# Substitutions in a minibinder against an MBL fold metallo-hydrolase

The binder covers a surface of this MBL fold metallo-hydrolase built mostly from loops and helices, where aromatic and aliphatic side chains lie among charged ones, mainly lysine and arginine.

Target sequence: METGYQVYTLRVSSGKMINYCYILVDAKSQEAAIIDPAWELDKITTQLEALGVNLKFILLTHSHNDHVDLVHALIPKYQPSVYMSRIESEYYEYDCDSLIRFEDKDCIQLGETTITCLVTPGHTKGSSCFLLSDDIFTGDTVFIEGCGMCEGAGASPDDLFESVQKIKGIAEKHVRVYPGHSFGKEPGYSMTYLSTYNIYFQLDKEDFINFRMRKNQKVLYSFV

Starting binder, 84 residues: EGITEEEFQKELKKQVKKLKKVLKDSDDYDDIIDRIEDIIEDPDAEVEEVIEFVEDKKEKLGDNESNALGAFLNRYVLLKRRRR

Predicted complex (target, then binder):
Amino acid sequence: METGYQVYTLRVSSGKMINYCYILVDAKSQEAAIIDPAWELDKITTQLEALGVNLKFILLTHSHNDHVDLVHALIPKYQPSVYMSRIESEYYEYDCDSLIRFEDKDCIQLGETTITCLVTPGHTKGSSCFLLSDDIFTGDTVFIEGCGMCEGAGASPDDLFESVQKIKGIAEKHVRVYPGHSFGKEPGYSMTYLSTYNIYFQLDKEDFINFRMRKNQKVLYSFV
Amino acid sequence: EGITEEEFQKELKKQVKKLKKVLKDSDDYDDIIDRIEDIIEDPDAEVEEVIEFVEDKKEKLGDNESNALGAFLNRYVLLKRRRR
Repeated sequence: METGYQVYTLRVSSGKMINYCYILVDAKSQEAAIIDPAWELDKITTQLEALGVNLKFILLTHSHNDHVDLVHALIPKYQPSVYMSRIESEYYEYDCDSLIRFEDKDCIQLGETTITCLVTPGHTKGSSCFLLSDDIFTGDTVFIEGCGMCEGAGASPDDLFESVQKIKGIAEKHVRVYPGHSFGKEPGYSMTYLSTYNIYFQLDKEDFINFRMRKNQKVLYSFV
Repeated sequence: EGITEEEFQKELKKQVKKLKKVLKDSDDYDDIIDRIEDIIEDPDAEVEEVIEFVEDKKEKLGDNESNALGAFLNRYVLLKRRRR
């Protein structure tokens, strides 16, 4: 492996719900960040201990319960700084110890690894992606073959369309996509793959909104 | 980039094979699969009607089955737009 960082995928579940959280490790410093930690604390802590890393950051793509679930359990154990966009934290009144509120395009430094925060609203008011040189953590903004639901307070399919265009303009073709959920495909497909096979990357704004908001999309976990 | 009718049929039949595995225990299995196979073979099928059918059937499915049927729909719509 020739990168200065490594990404570890953790598939976690609660009942029939499946989420992906990710451990990002800077190779030189062995400092780590975890993205959207949920449900299976023992799986997460066992992996962190097996890697022998210093958990420095929790990175939160948004404030839905299944993405922040283990923040309060991890804080006393590892004393990390916790990052969420200012918009998300303020709109949904999310708070925790050691919370740092970022703005669009802010950078977080993990050892030698630079993490660029992209505010990508639509699924929630302040949903965000974390961009690295070769990888992007997209939470529930985009999935390998879908995009986030736009239901509830703060959601907007108009905003989600613009956020997809923003990601397409910033993330290079080789960048691997690590979503909060994935169906039928493992995380880590390239931006080229999404541009080819994710319908939401190909629709104009009117068709995007109509397709995302098609009937019966309020069914539990309609991620496609 | 456009695809031929043969390529359209081949790719979607592959997707149906995957879908059959996921839906095998569904009460609605035959209704769903029979209709989908008809849709794939009908070059004049209206996309909006296919969407309505799929979304109606998803209401009665569990999460895994619902997302699999939704993934089929997304691929169908994508390939329909590319068909020459």

Every verdict on binding here comes from a prediction, and the structures are likewise computed rather than measured. Each round alters the parent, the best design so far, and only improvements are carried forward.

## Round 1: N to H at position 64

Binder N64, in helix 4, has no steady contact with the target. Modelled in complex, the variant seems to bind much like the parent, so N64 stays. The histidine only grazes target F183, probably too lightly to matter.

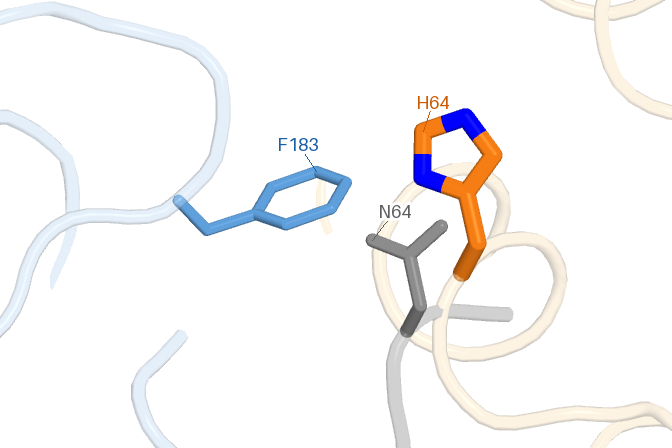
N to H at position 64 near target F183, with the old side chain gray, the new one orange and the target blue. Dashes in these pictures mark polar contacts in a single prediction; the discussion ignores those that don't recur across predictions.

## Round 2: N to W at position 74

Binder N74, in helix 4, hydrogen-bonds to the backbone of target E145 and rests against I199, F211 and V224. Judged against the parent, the variant's predicted hold is looser, and N74 stays. No reliable pose emerges, but tryptophan may be too bulky to reproduce asparagine's polar fit.

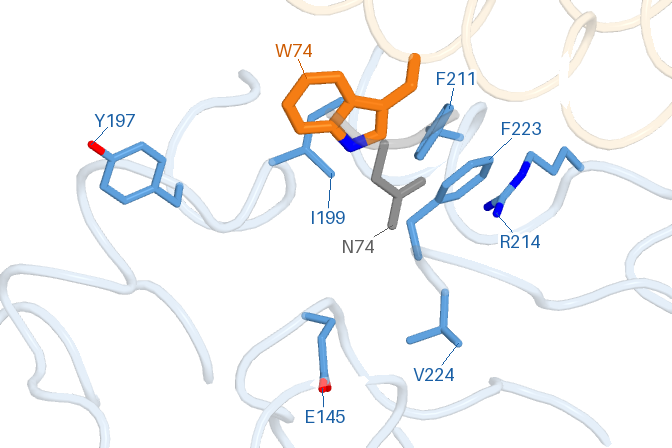
N to W at position 74, with target residues including E145, I199, F211 and V224.

## Round 3: N to H at position 64, N to M at 67, R to M at 75

In binder helix 4, N64 lacks a steady partner, N67 touches target F183 and hydrogen-bonds to the backbone of Y221 and F223, and R75 forms a salt bridge with target E145. The variant is expected to bind more strongly than the parent, and all three substitutions are kept.

M67 lies against target F183 and Y221, M75 brushes target Y197, and H64 remains free. Binder V77 also gains contact with target I199. Methionine plausibly suits the aromatic surroundings, but this round cannot apportion credit.

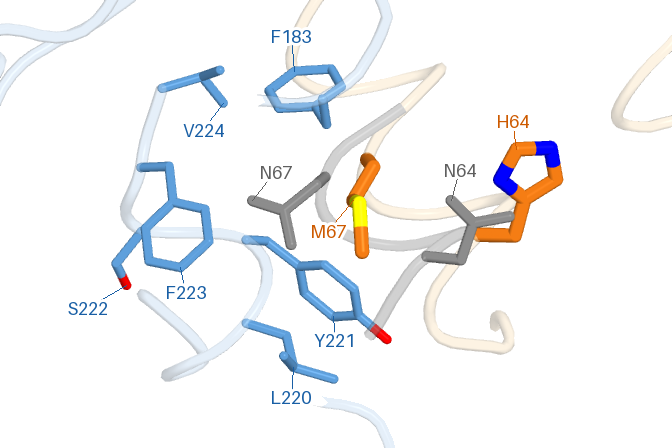
N to M at position 67 and N to H at 64, with target residues including F183, Y221 and F223.

## Round 4: D to Y at position 63

Binder D63, in helix 4, pairs with target K16 and both touches and hydrogen-bonds to target Y221. The computed binding outlook is positive, so Y63 joins the parent. Its ring meets target F223, while binder M67 loses target Y221. Either the new packing or removal of a charge that is costly to bury could explain the gain.

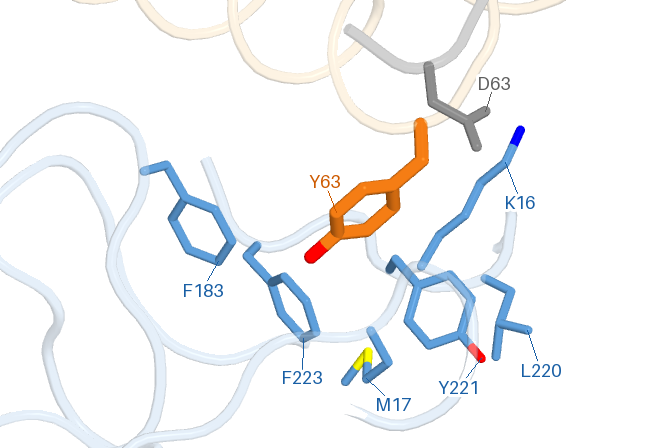
D to Y at position 63, with target residues including K16, Y221 and F223.

## Round 5: G to E at position 70

Binder G70, in helix 4, scarcely reaches target V224. Predicted affinity increases, and E70 is carried forward. The glutamate forms salt bridges with target R212 and R214, probably supplying a countercharge that glycine could not. The binder also shifts, with its E65 now pairing with target K16 and its K18 leaving the like charge of target K185.

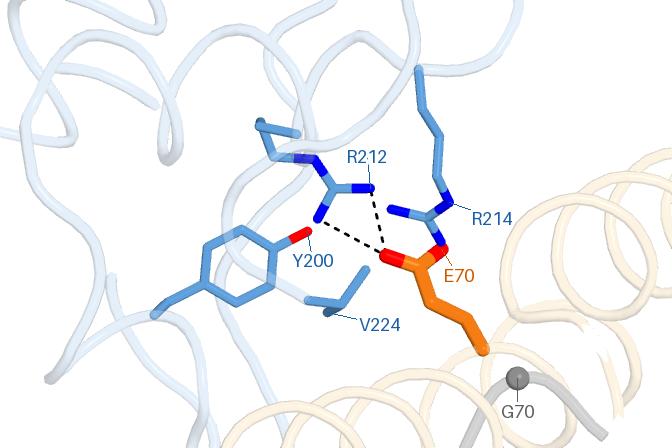
G to E at position 70, with target Y200, R212, R214 and V224.

## Round 6: R to F at position 84

Binder R84, in the terminal loop, hydrogen-bonds to the backbone of target S222 and F223 and leans on F223 and V224. The substitution is predicted to leave binding about unchanged, so R84 stays. Phenylalanine finds no lasting partner, suggesting that this tail contributes little despite its contacts.

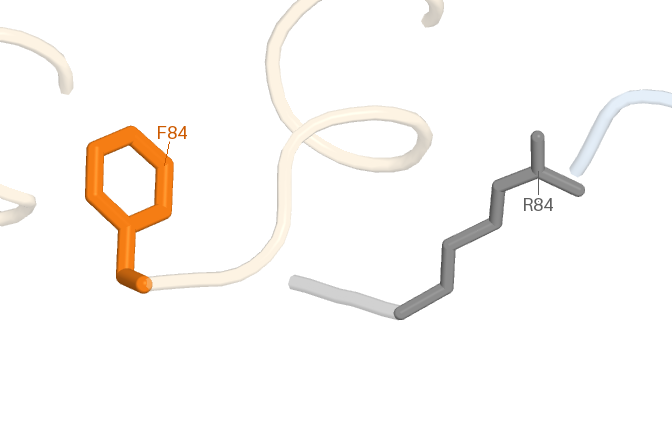
R to F at position 84, with the old binder overlaid on the new pose and no target residue close enough to draw.

## Round 7: K to I at position 18

Binder K18, in helix 1, sits against target G184. Modelled with the target, the variant appears to be a stronger binder and becomes the parent. I18 contacts both target G184 and K185, and binder H64 and A71 gain contacts with target S182 and F183, respectively. An uncharged side chain probably settles more easily beside a lysine-bearing loop.

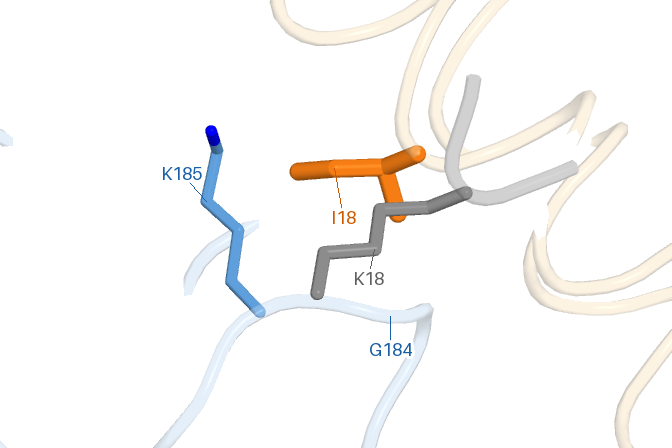
K to I at position 18, with target G184 and K185.

## Round 8: E to F at position 7

Binder E7, in helix 1, only skims target Y197. Compared with the parent, the variant's predicted hold is far looser, and E7 stays. The complex cannot be modelled with confidence, and the faint original contact does not explain so large a loss.

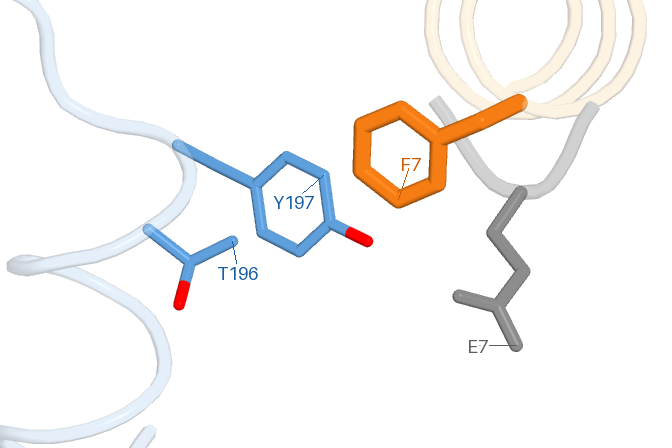
E to F at position 7, overlaid on the parent's pose, with target T196 and Y197.

## Round 9: E to W at position 11

Binder E11, in helix 1, forms a salt bridge with target K185, hydrogen-bonds to Y193 and lies against Y193 and Y197. The variant is expected to bind far more weakly and is dropped. Its pose is uncertain, but losing the carboxylate that serves both polar partners is a plausible cause.

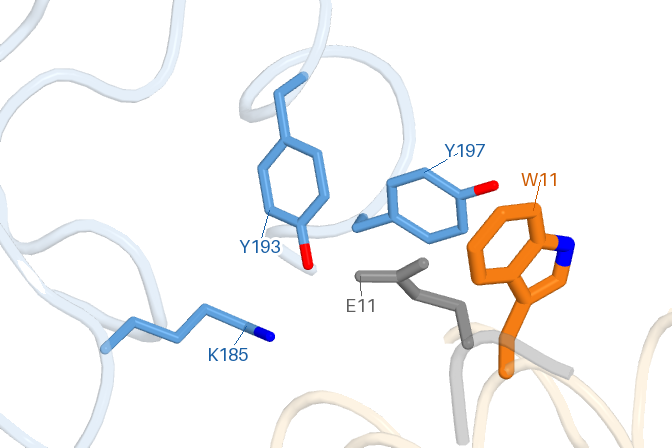
E to W at position 11, overlaid on the parent's pose, with target K185, Y193 and Y197.

## Round 10: Q to K at position 15

Binder Q15, in helix 1, lightly touches target E145, F183 and K185. The predicted binding outlook is negative, so Q15 stays. Lysine gains a salt bridge with target E145, but the pose shifts, and binder I3, F8 and E11 lose interactions with target T196, Y197 and Y193, respectively. The new charge pair apparently fails to repay those losses.

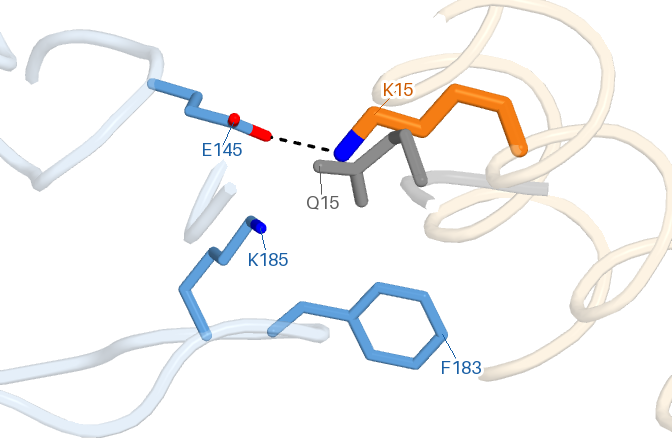
Q to K at position 15, with target E145, F183 and K185.

## Round 11: E to M at position 11

Binder E11 links helix 1 to target K185, Y193 and Y197. Computed affinity falls sharply, and E11 is retained. In a shifted pose, methionine merely grazes target G152 and A153, while binder I3, F8 and I18 lose contacts. Since flexible methionine fares badly as well as tryptophan, the missing carboxylate is a likelier cause than bulk alone.

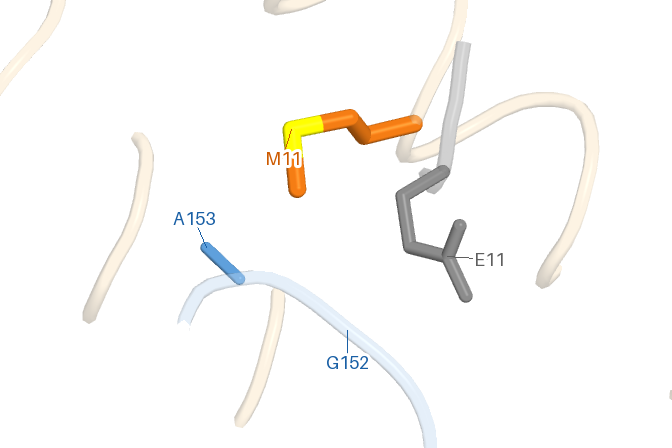
E to M at position 11, with the old binder overlaid on the new pose beside target G152 and A153.

## Round 12: F to M at position 8, M to R at 67, A to K at 68

Binder F8, in helix 1, rests on target Y197. In helix 4, M67 contacts target H181 and F183, and A68 just reaches F183. Together the substitutions are predicted to weaken binding greatly, and none is kept.

M8 has no steady partner, R67 still meets target H181 and F183, and K68 meets target F183 and G184. The pose shifts, and binder I18 loses its packing. Lost aromatic contact or charge beside a hydrophobic ring could each contribute.

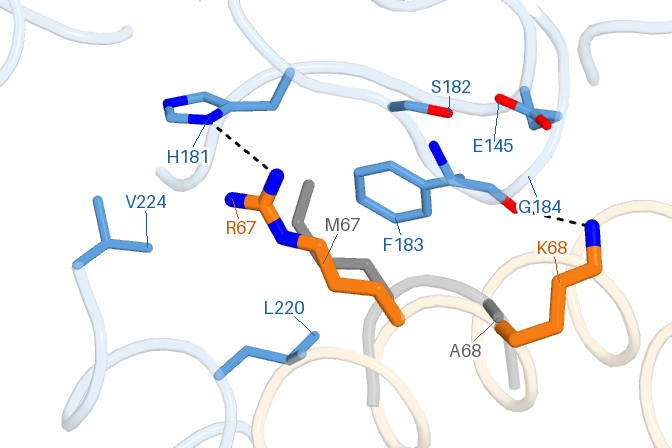
M to R at position 67 and A to K at 68, with target residues including H181, F183 and G184.

## Round 13: M to N at position 67

This restores the starting residue where binder M67 lies against target H181 and F183. In the model, the variant seems a far weaker binder, so M67 stays. No dependable pose results, but this isolated substitution suggests that the current interface relies on methionine's longer, nonpolar side chain.

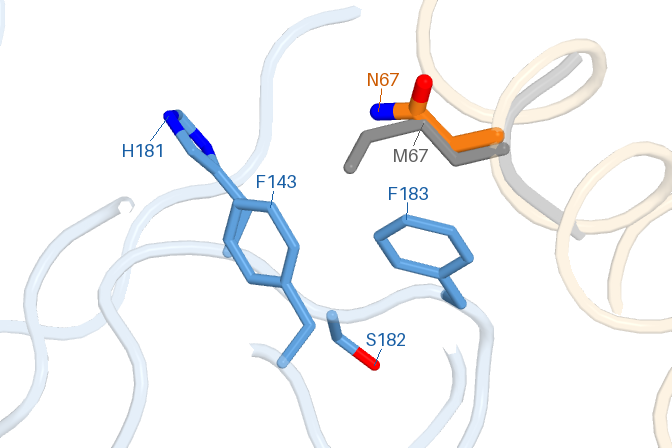
M to N at position 67, overlaid on the parent's pose, with target F143, H181, S182 and F183.

## Round 14: Y to V at position 63

Binder Y63 now contacts target M17 and H181. Judged against the parent, the predicted hold is neither clearly firmer nor looser, and Y63 stays. Valine keeps only the M17 contact. The ring therefore looks dispensable, and round 4's gain may owe more to replacing aspartate with an uncharged residue.

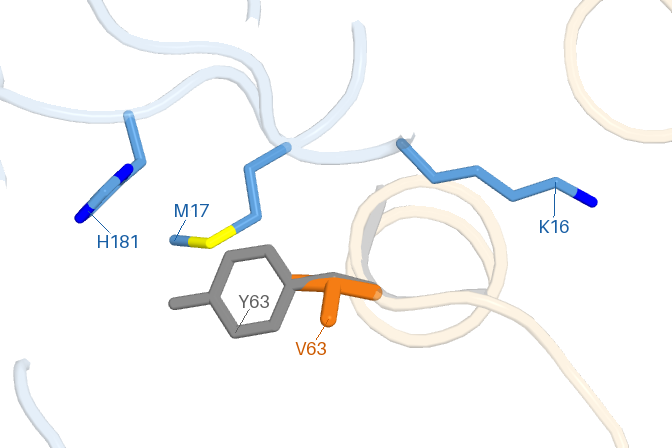
Y to V at position 63, with target K16, M17 and H181.

## Round 15: A to L at position 71

Binder A71, in helix 4, nestles against target E145 and F183. Much weaker binding than the parent's is expected, so A71 stays. Leucine touches the same residues, but the binder moves, and its I3, F8 and E11 lose interactions with target T196, Y197 and Y193. The extra bulk probably levers a close-fitting interface apart.

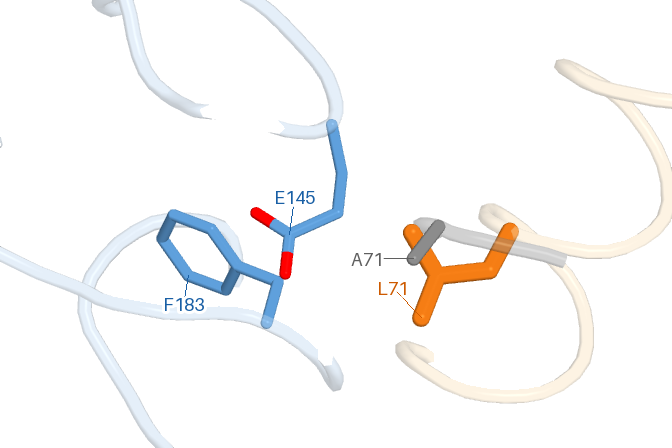
A to L at position 71, with target E145 and F183.

## Round 16: Y to D at position 63, H to D at 64, N to S at 74

In binder helix 4, Y63 contacts target M17 and H181, H64 contacts target I18 and S182, and N74 contacts target I199. H64 and N74 also hydrogen-bond to the target backbone at S182 and E145, respectively. The computed outlook is strongly negative, and the parent stands. With no trustworthy pose, the added negative charges and the shorter reach at position 74 remain possible causes that cannot be separated.

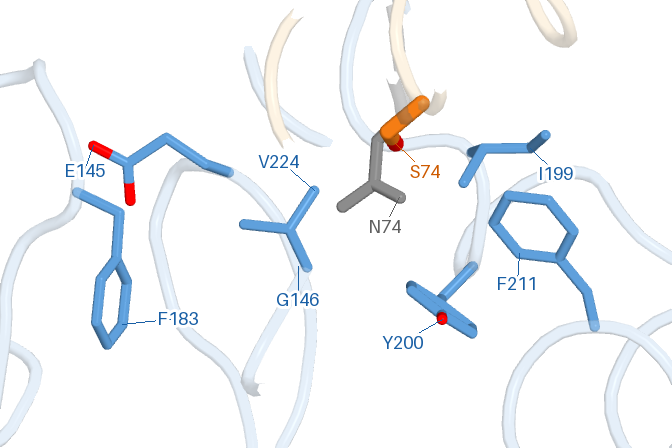
N to S at position 74, with target residues including E145, I199 and F211.

## What the target wants from a binder

The best design comes from round 7 and is predicted to bind far better than the start. Its new residues are I18, Y63, H64, M67, E70 and M75.

Final sequence: EGITEEEFQKELKKQVKILKKVLKDSDDYDDIIDRIEDIIEDPDAEVEEVIEFVEDKKEKLGYHESMALEAFLNMYVLLKRRRR

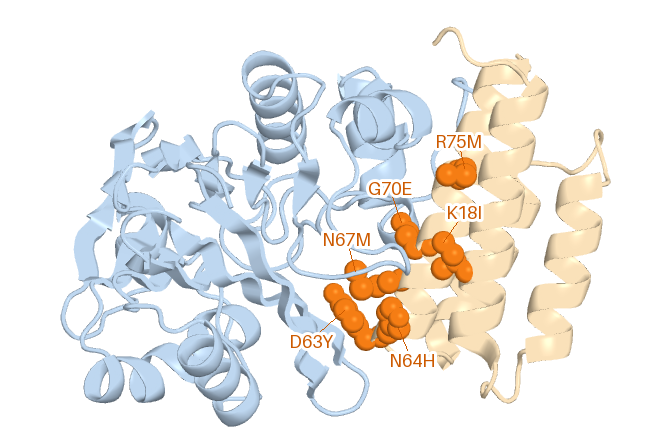
The final complex, with the target pale blue, the binder pale orange and side chains that differ from the start as orange spheres.

Binder helix 4 carries much of the interface. There the predictions favor methionine at 67 against target H181 and F183, glutamate at 70 facing target R212 and R214, a small residue at 71, and asparagine at 74 to meet the backbone of target E145. Position 63 accepts tyrosine or valine. Binder M75, V77 and L78 cover the hydrophobic patch around target Y197 and I199, though none is tested alone.

In helix 1, the predictions favor glutamate at 11 for target K185 and Y193, and nonpolar isoleucine at 18 beside target G184 and K185.

They disfavor added bulk at binder positions 71 and 74, hydrophobic replacements for the glutamates at 7 and 11, aspartate at 63, asparagine at 67 and lysine at 15. Several variants that fare worse gain a contact while helix 1 loses its own, so each new contact should be weighed against what happens across the whole interface.